The starting design is an antibody Fv that sits across helices and neighboring loops of a helix-turn-helix transcriptional regulator from Paenibacillaceae.

Target: MEKVNIETNFERLAEKHRLTQREKEILSYWMRDYDYKHIGILLGISHHTVKVHISRINLKLQVNSKASLILKLISA

Starting design: VH: QVQLVQSGAEVKKPGSSVKVSCKASGGTFRSYDVSWVRQAPGQGLEWMGGIITAIDKANYAQKFQGRVTITADESTSTAYMELSSLRSEDTAVYYCARADEDTLTLQFWGQGTLVTVSS VL: DIQMTQSPSSLSASVGDRVTITCRASQSVEELLNWYQQKPGKAPKLLIYAANLLQSGVPSRFSGSGSGTDFTLTISSLQPEDFATYYCQQYSLSSYTFGQGTKVEIK

In silico complex, binder last:
């Protein structure tokens, strides 16, 4: 199990793909399996806006699902 | 503070092309989307397209697909919109706008560039 | 592309009136809808985002409501400085689509 690699690779991928600070915050919660609603509450924004942020994160990271996002973090 | 400064007014003949620039200062150019919105005299706002500068990926409104090209130059923090095959109905003020990173709203607008297409 | 239709195209009202402007999307945009104010010769200014959230510095007489396809901007008591054109704008997909605008004129 490579949990340490996930945290290290998160920072590397966020820098490589030029995520905004807000995108990094959302990604960190999304990876810990928080849903849109909880993330919205935690960050003080609409959960519908969180969905758009996640869509843009997926575009920047060149993934199309949470599963492929997780695989990218494990293998990076 | 994000500031967007656009290139100056242009007068063009039908059939030609125009390229409008939008230089950003303040904040990080690479991390934000840049949109292009035009407004013909006495008419409403019309989104033409935008670019995700982090991945250099442009997206266009269906109406402008094939005539508009949106690009960005990171080294100069400048986005460009080029509209080809100009006709008189393309006479408009062209704005660049940049989304707020928190709300994704278009909060930072350039001063606008008047493009006049006349024979 | 998502089409945004505003109604009415224009209206005349007196200072103090309650004004409502509607916006309809051709398909659901959830709550990913903004309202902008534009005065002649100026760039648009954000009023409301995410259907009902007031932008910082915007007077509380402005409010937004709706979700899905039907949205309303309300000005509870029209002021002289509210004479402007108002636009709705969706951001639910990788595009930003504006309504055609509603011009508010003071009688």
């Amino acid at each position: 199990m490579e949990k340490v690699n996930i945290e290290t690779n998160f920072e590397r991928l966020a820098e490589k793909h030029r995520l905004t600070q807000r995108e990094k915050e959302i990604l960190s919660y999304w990876m810990r399996d928080y849903d849109y609603k909880h993330i919205g509450i935690l960050l003080g924004i609409s959960h519908h806006t969180v969905k758009v942020h996640i869509s843009r994160i997926n575009l920047k990271l060149q993934v199309n699902s949470k599963a492929s996002l997780i695989l990218k973090l494990i293998s990076a | 503070q994000v500031q967007l400064v656009q290139s100056g007014a242009e007068v063009k003949k039908p059939g030609s092309s125009v390229k409008v620039s939008c230089k950003a200062s303040g904040g990080t150019f690479r991390s934000y989307d840049v949109s292009w919105v035009r407004q013909a005299p006495g008419q409403g706002l019309e989104w033409m397209g935008g670019i995700i500068t982090a991945i250099d990926k442009a997206n266009y409104a269906q109406k402008f697909q094939g005539r508009v090209t949106i690009t960005a130059d990171e080294s100069t923090s400048t986005a460009y919109m080029e509209l080809s095959s100009l006709r008189s109905e393309d006479t408009a003020v062209y704005y660049c706008a940049r989304a707020d990173e928190d709300t994704l709203t278009l909060q930072f607008w350039g001063q606008g560039t008047l493009v006049t297409v006349s024979s | 592309d998502i089409q945004m239709t505003q109604s009415p195209s224009s209206l005349s009202a007196s200072v103090g009136d309650r004004v409502t402007i509607t916006c309809r999307a051709s398909q659901s945009v959830e709550e990913l809808l903004n309202w902008y104010q534009q005065k002649p010769g100026k760039a648009p200014k954000l009023l409301i985002y995410a259907a009902n959230l007031l932008q910082s510095g915007v007077p509380s007489r402005f409010s937004g409501s709706g979700s899905g396809t039907d949205f309303t901007l309300t000005i509870s008591s029209l002021q002289p400085e509210d004479f402007a054109t108002y636009y709705c704008q969706q951001y639910s997909l990788s595009s930003y689509t504006f309504g055609q605008g509603t011009k508010v004129e003071i009688k």

Every structure here is predicted, and every verdict on binding is computed from those structures rather than measured. Binder residues carry H: or L: for the heavy or light chain, numbered sequentially along each, while target residues have no prefix.

The heavy chain faces a positively charged surface, where H:D33 pairs with R56 and H:D102 with R22. H:L104 rests against V52, H53 and R56, and the light chain gathers around H48.

The first candidate substitutes D to P at position H:33 and D to N at position H:102. Both aspartates form salt bridges, and the backbone of H:D102 also hydrogen-bonds to H53. It is predicted to bind far worse, with no reliable placement on the target. Losing negative charge opposite the arginines is a likely cause, though proline may also distort its loop.

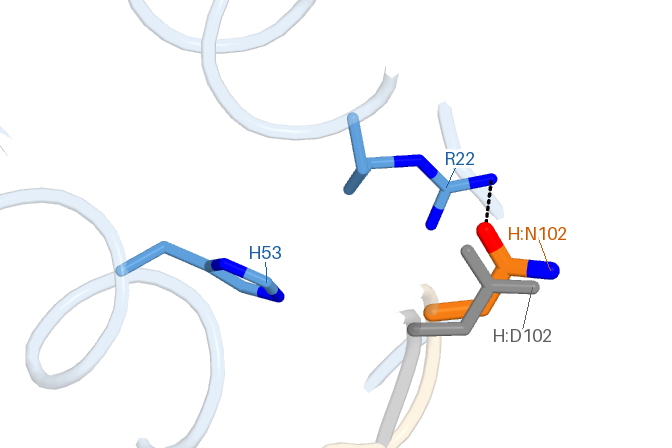
D to N at H:102 near R22 and H53, with the old side chain gray, the new one orange and target residues blue. Throughout, dashed lines are the polar contacts of just the one model drawn; a bond that most other predictions lack is treated as absent in the text.

Next come I to M at position H:52, which only grazes R56, L59 and K60, and Y to R at position L:96, which has no consistent contact. This candidate is a better predicted binder and becomes the parent, the design that further substitutions build on. H:M52 settles against R56 and L59, while L:R96 still finds no regular partner. Flexible methionine plausibly fits more closely, but the two effects are not separated.

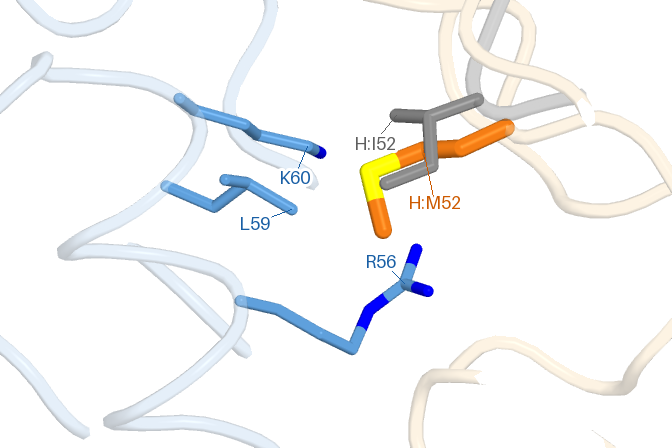
I to M at H:52, beside R56, L59 and K60.

L to S at position H:104 replaces the leucine lying on V52, H53 and R56, while A to H at position L:50 changes a residue that skims S46 and T49. Predicted binding is far worse, and no dependable pose emerges. Small, polar serine probably cannot replace leucine's nonpolar surface, although histidine could add crowding.

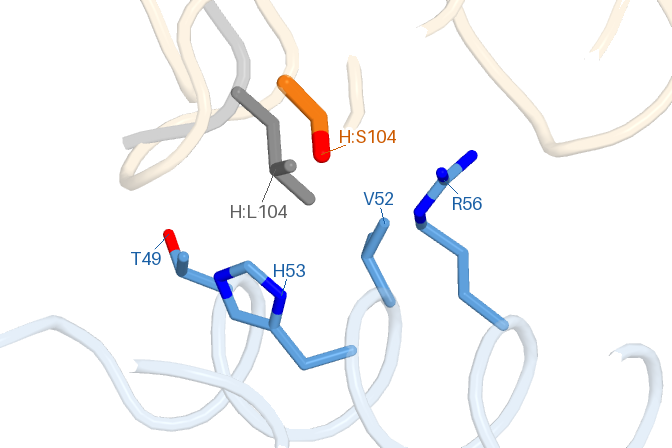
L to S at H:104, with T49, V52, H53 and R56.

Another candidate tries L to I at position H:104, on that same patch, with L to F at position L:32, whose leucine touches H48 and V52. It is a far poorer predicted binder, and its position on the target is uncertain. Both new residues are hydrophobic, which suggests that shape matters at one or both sites.

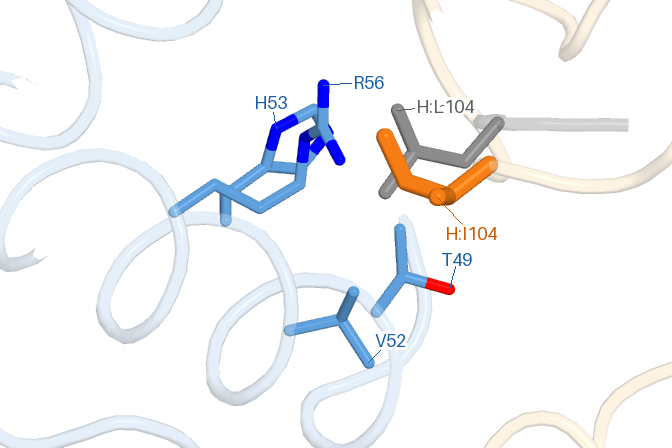
L to I at H:104, among T49, V52, H53 and R56.

M to E at position H:52 alters the contact with R56 and L59. Alongside it, E to Q at position L:30 changes a residue that hydrogen-bonds to H48 and forms a salt bridge with K51. The pair is predicted to bind far worse, leaving no trustworthy contacts to inspect. Placing charge against L59 could be costly, as could removing it opposite K51.

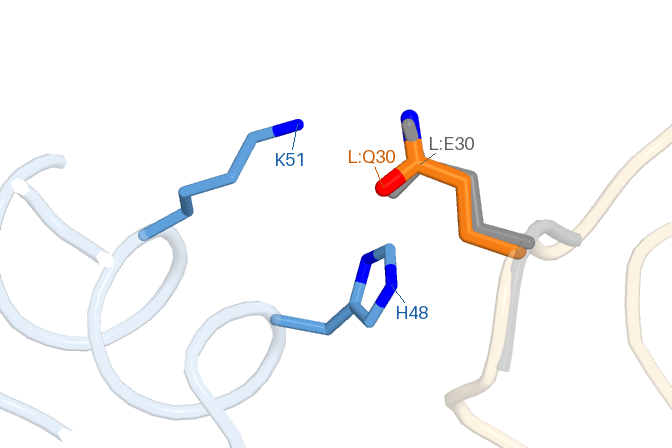
E to Q at L:30, overlaid on the parent's pose near H48 and K51.

The packing on R56, L59, V52 and H53 is also involved in M to Y at position H:52 with L to S at position H:104. The result is a much poorer predicted binder that cannot be placed with confidence. Serine at H:104 is again a suspect, but tyrosine's bulk may contribute.

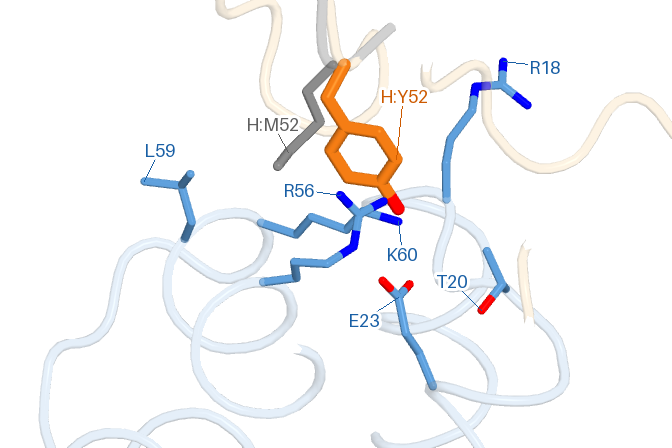
M to Y at H:52, overlaid on the parent's pose with nearby residues including R56, L59 and K60.

M to I at position H:52 restores the original residue beside R56 and L59, and L to T at position L:32 replaces the leucine on H48 and V52. This candidate is predicted to bind worse. Isoleucine only brushes its neighbors, threonine scarcely reaches H48, and H:A54 loses K60. Looser packing on both chains seems the likely reason.

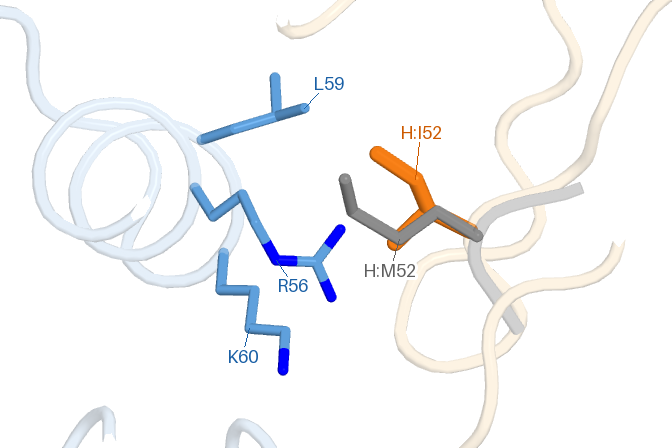
M to I at H:52, next to R56, L59 and K60.

S to D at position H:31 changes a serine in faint contact with R18, T20, R56 and K60, while E to D at position H:101 shortens a residue resting on T20. Predicted binding is about the same, so neither is kept. H:D31 lies against R18 and T20 and forms a salt bridge with K60, and H:D101 retains T20. The contacts do not explain the lack of gain.

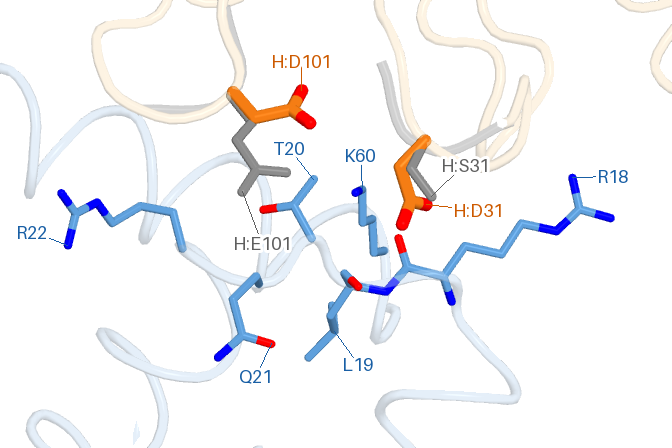
S to D at H:31 and E to D at H:101, with R18 through R22 and K60.

The same lightly engaged serine changes in S to H at position H:31, joined by L to R at position L:53, where leucine just reaches S46. The candidate is predicted to bind better, and both substitutions enter the parent. H:H31 now rests on R18 and T20, and L:R53 on I45 and S46. The larger side chains probably fill gaps, though either could supply most of the benefit.

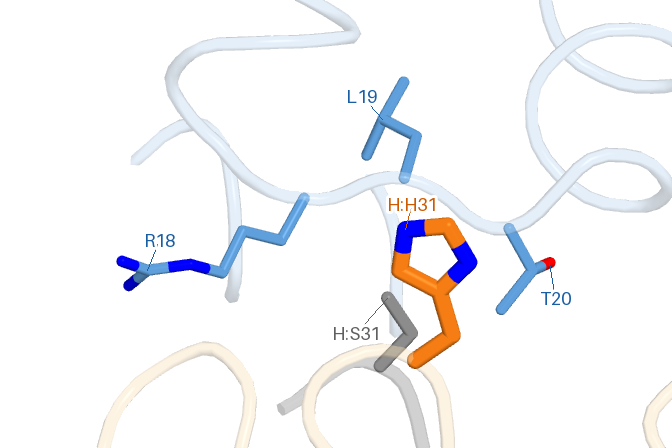
S to H at H:31, alongside R18, L19 and T20.

I to Q at position H:55, which contacts L59 and K60, comes with R to H at position L:53, which contacts I45 and S46. Together they make a poorer predicted binder. Glutamine keeps K60 and hydrogen-bonds to the backbone of H17 but gives up L59, while histidine retains only S46. H:M52 also loses R56. New hydrogen bonding apparently fails to repay the lost packing.

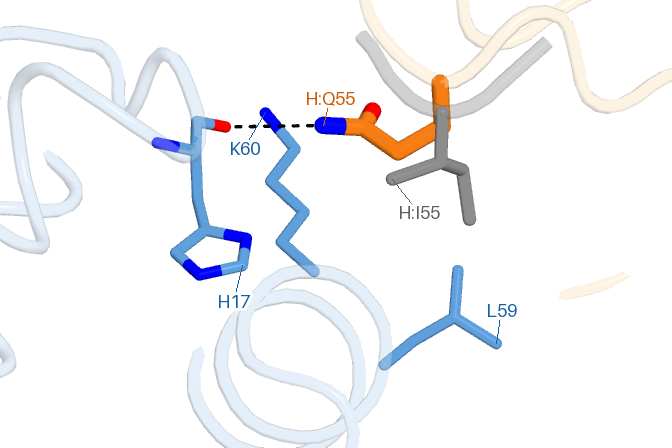
I to Q at H:55, with H17, L59 and K60.

On the light chain, L to A at position L:32 trims the residue on H48 and V52, and R to K at position L:53 swaps the one on I45 and S46. Binding is predicted to be worse. Alanine touches H48 but misses V52, and lysine has no lasting contact. Despite some contacts gained elsewhere, reduced reach is a plausible explanation.

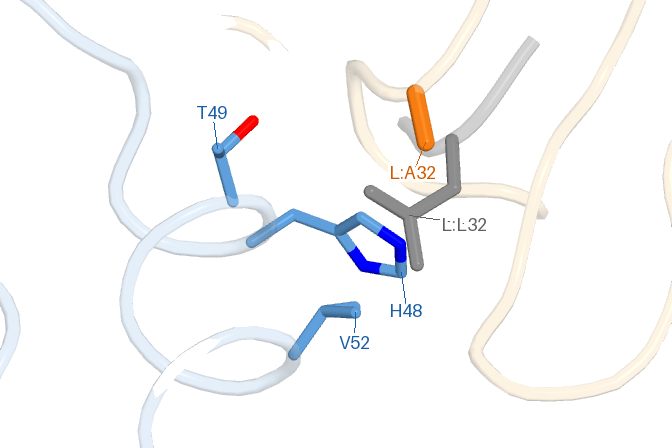
L to A at L:32, near H48, T49 and V52.

R to Y at position H:30 replaces an arginine that pairs with E15 but presses against the similarly charged R18. Y to F at position L:91 alters a tyrosine that hydrogen-bonds to T49 and touches V52. This is a better predicted binder and the new parent. H:Y30 lies on R18, H:H31 gains a hydrogen bond to the backbone of L19, and L:F91 makes no consistent contact. Relief of charge repulsion may outweigh the lost interactions, though neither substitution is tested alone.

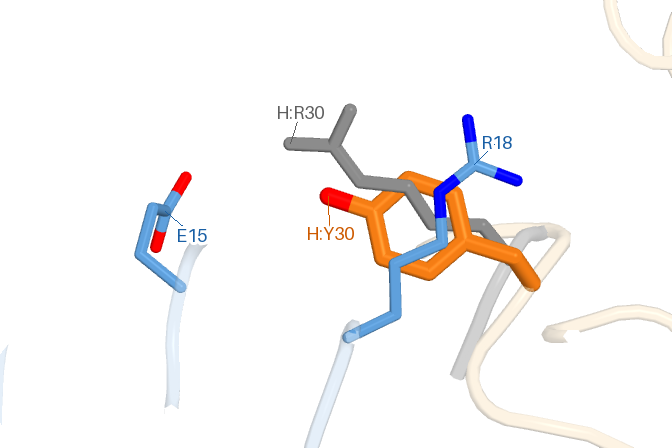
R to Y at H:30, beside E15 and R18.

D to E at position H:33 lengthens the salt-bridge partner of R56, while L to D at position L:32 puts an acid where leucine meets H48. The candidate is predicted to bind far worse. Yet the bridge survives, and L:D32 hydrogen-bonds to S46, H48 and T49. Stripping water from aspartate may cost more than those bonds return, and L:R53 also loses its hold on S46.

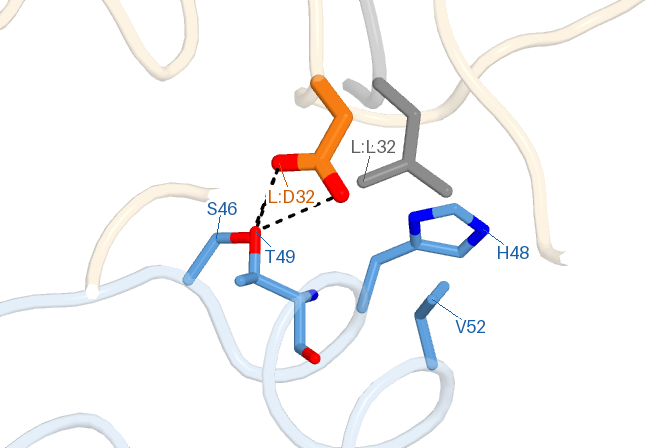
L to D at L:32, among S46, H48, T49 and V52.

T to I at position H:28, which has no regular target partner, accompanies E to D at position L:31, which touches and hydrogen-bonds to S46 and H48. Predicted binding is better, and both are carried forward. H:I28 stays unengaged, while L:D31 keeps the bond to S46 and the packing on H48. Nearby, L:E30 regains its hydrogen bond to H48 and L:L32 recovers V52. The shorter acid may let the loop sit better, although a contribution from isoleucine cannot be excluded.

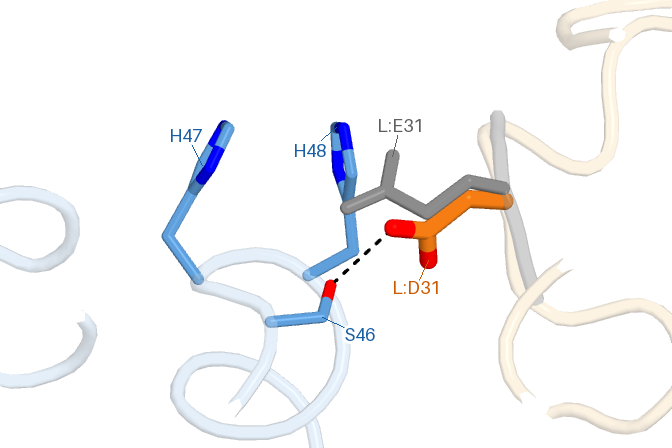
E to D at L:31, with S46, H47 and H48.

L to A at position L:32 shortens the leucine on H48 and V52, this time with F to I at position L:91, where the ring grazes V52. A far poorer predicted binder results. Alanine keeps only H48, and although the backbone of L:I91 hydrogen-bonds to H48, packing is lost at L:D31, L:R53 and L:L93. The leucine may help seat the surrounding light chain.

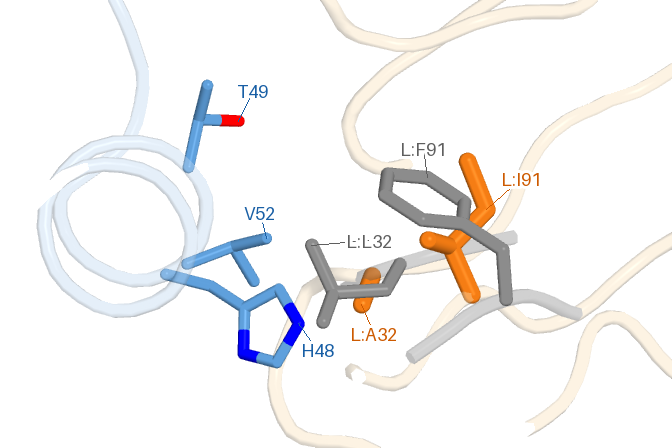
L to A at L:32 and F to I at L:91, near H48, T49 and V52.

The best design overall carries H:I28, H:Y30, H:H31, H:M52, L:D31, L:R53, L:F91 and L:R96. It is predicted to bind far better than the start, with a confidently modelled interface.

Final design: VH: QVQLVQSGAEVKKPGSSVKVSCKASGGIFYHYDVSWVRQAPGQGLEWMGGIMTAIDKANYAQKFQGRVTITADESTSTAYMELSSLRSEDTAVYYCARADEDTLTLQFWGQGTLVTVSS VL: DIQMTQSPSSLSASVGDRVTITCRASQSVEDLLNWYQQKPGKAPKLLIYAANRLQSGVPSRFSGSGSGTDFTLTISSLQPEDFATYYCQQFSLSSRTFGQGTKVEIK

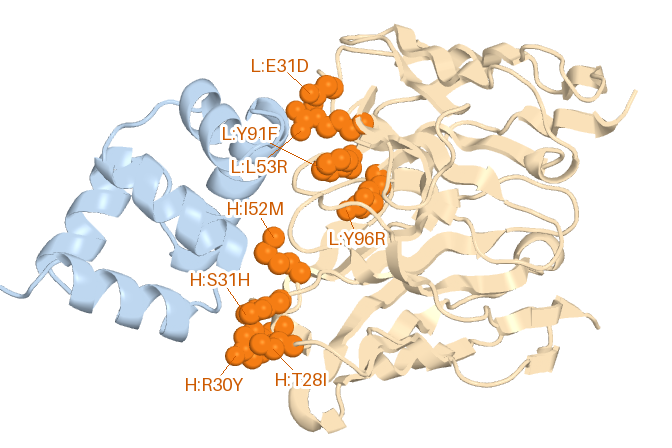
The final complex, with the target pale blue, the binder pale orange and side chains that differ from the start as orange spheres.

Against this target, the predictions favor acids facing its positive residues: H:D33 at R56, H:D102 at R22, L:E30 at K51 and framework residue H:E74 at R18. They also favor well-fitted nonpolar side chains, with H:L104 and L:L32 around V52, and H:M52 and H:I55 along the stretch from R56 to K60. Around these, the preferred combination has an uncharged ring at H:30, histidine at H:31, a short acid at L:31 and arginine's reach at L:53.

Because substitutions come in pairs, individual preferences remain inferences. Still, the predictions argue against removing the salt-bridging acids, placing positive charge beside R18, shrinking or reshaping H:L104 and L:L32, or trading close packing for extra hydrogen bonds.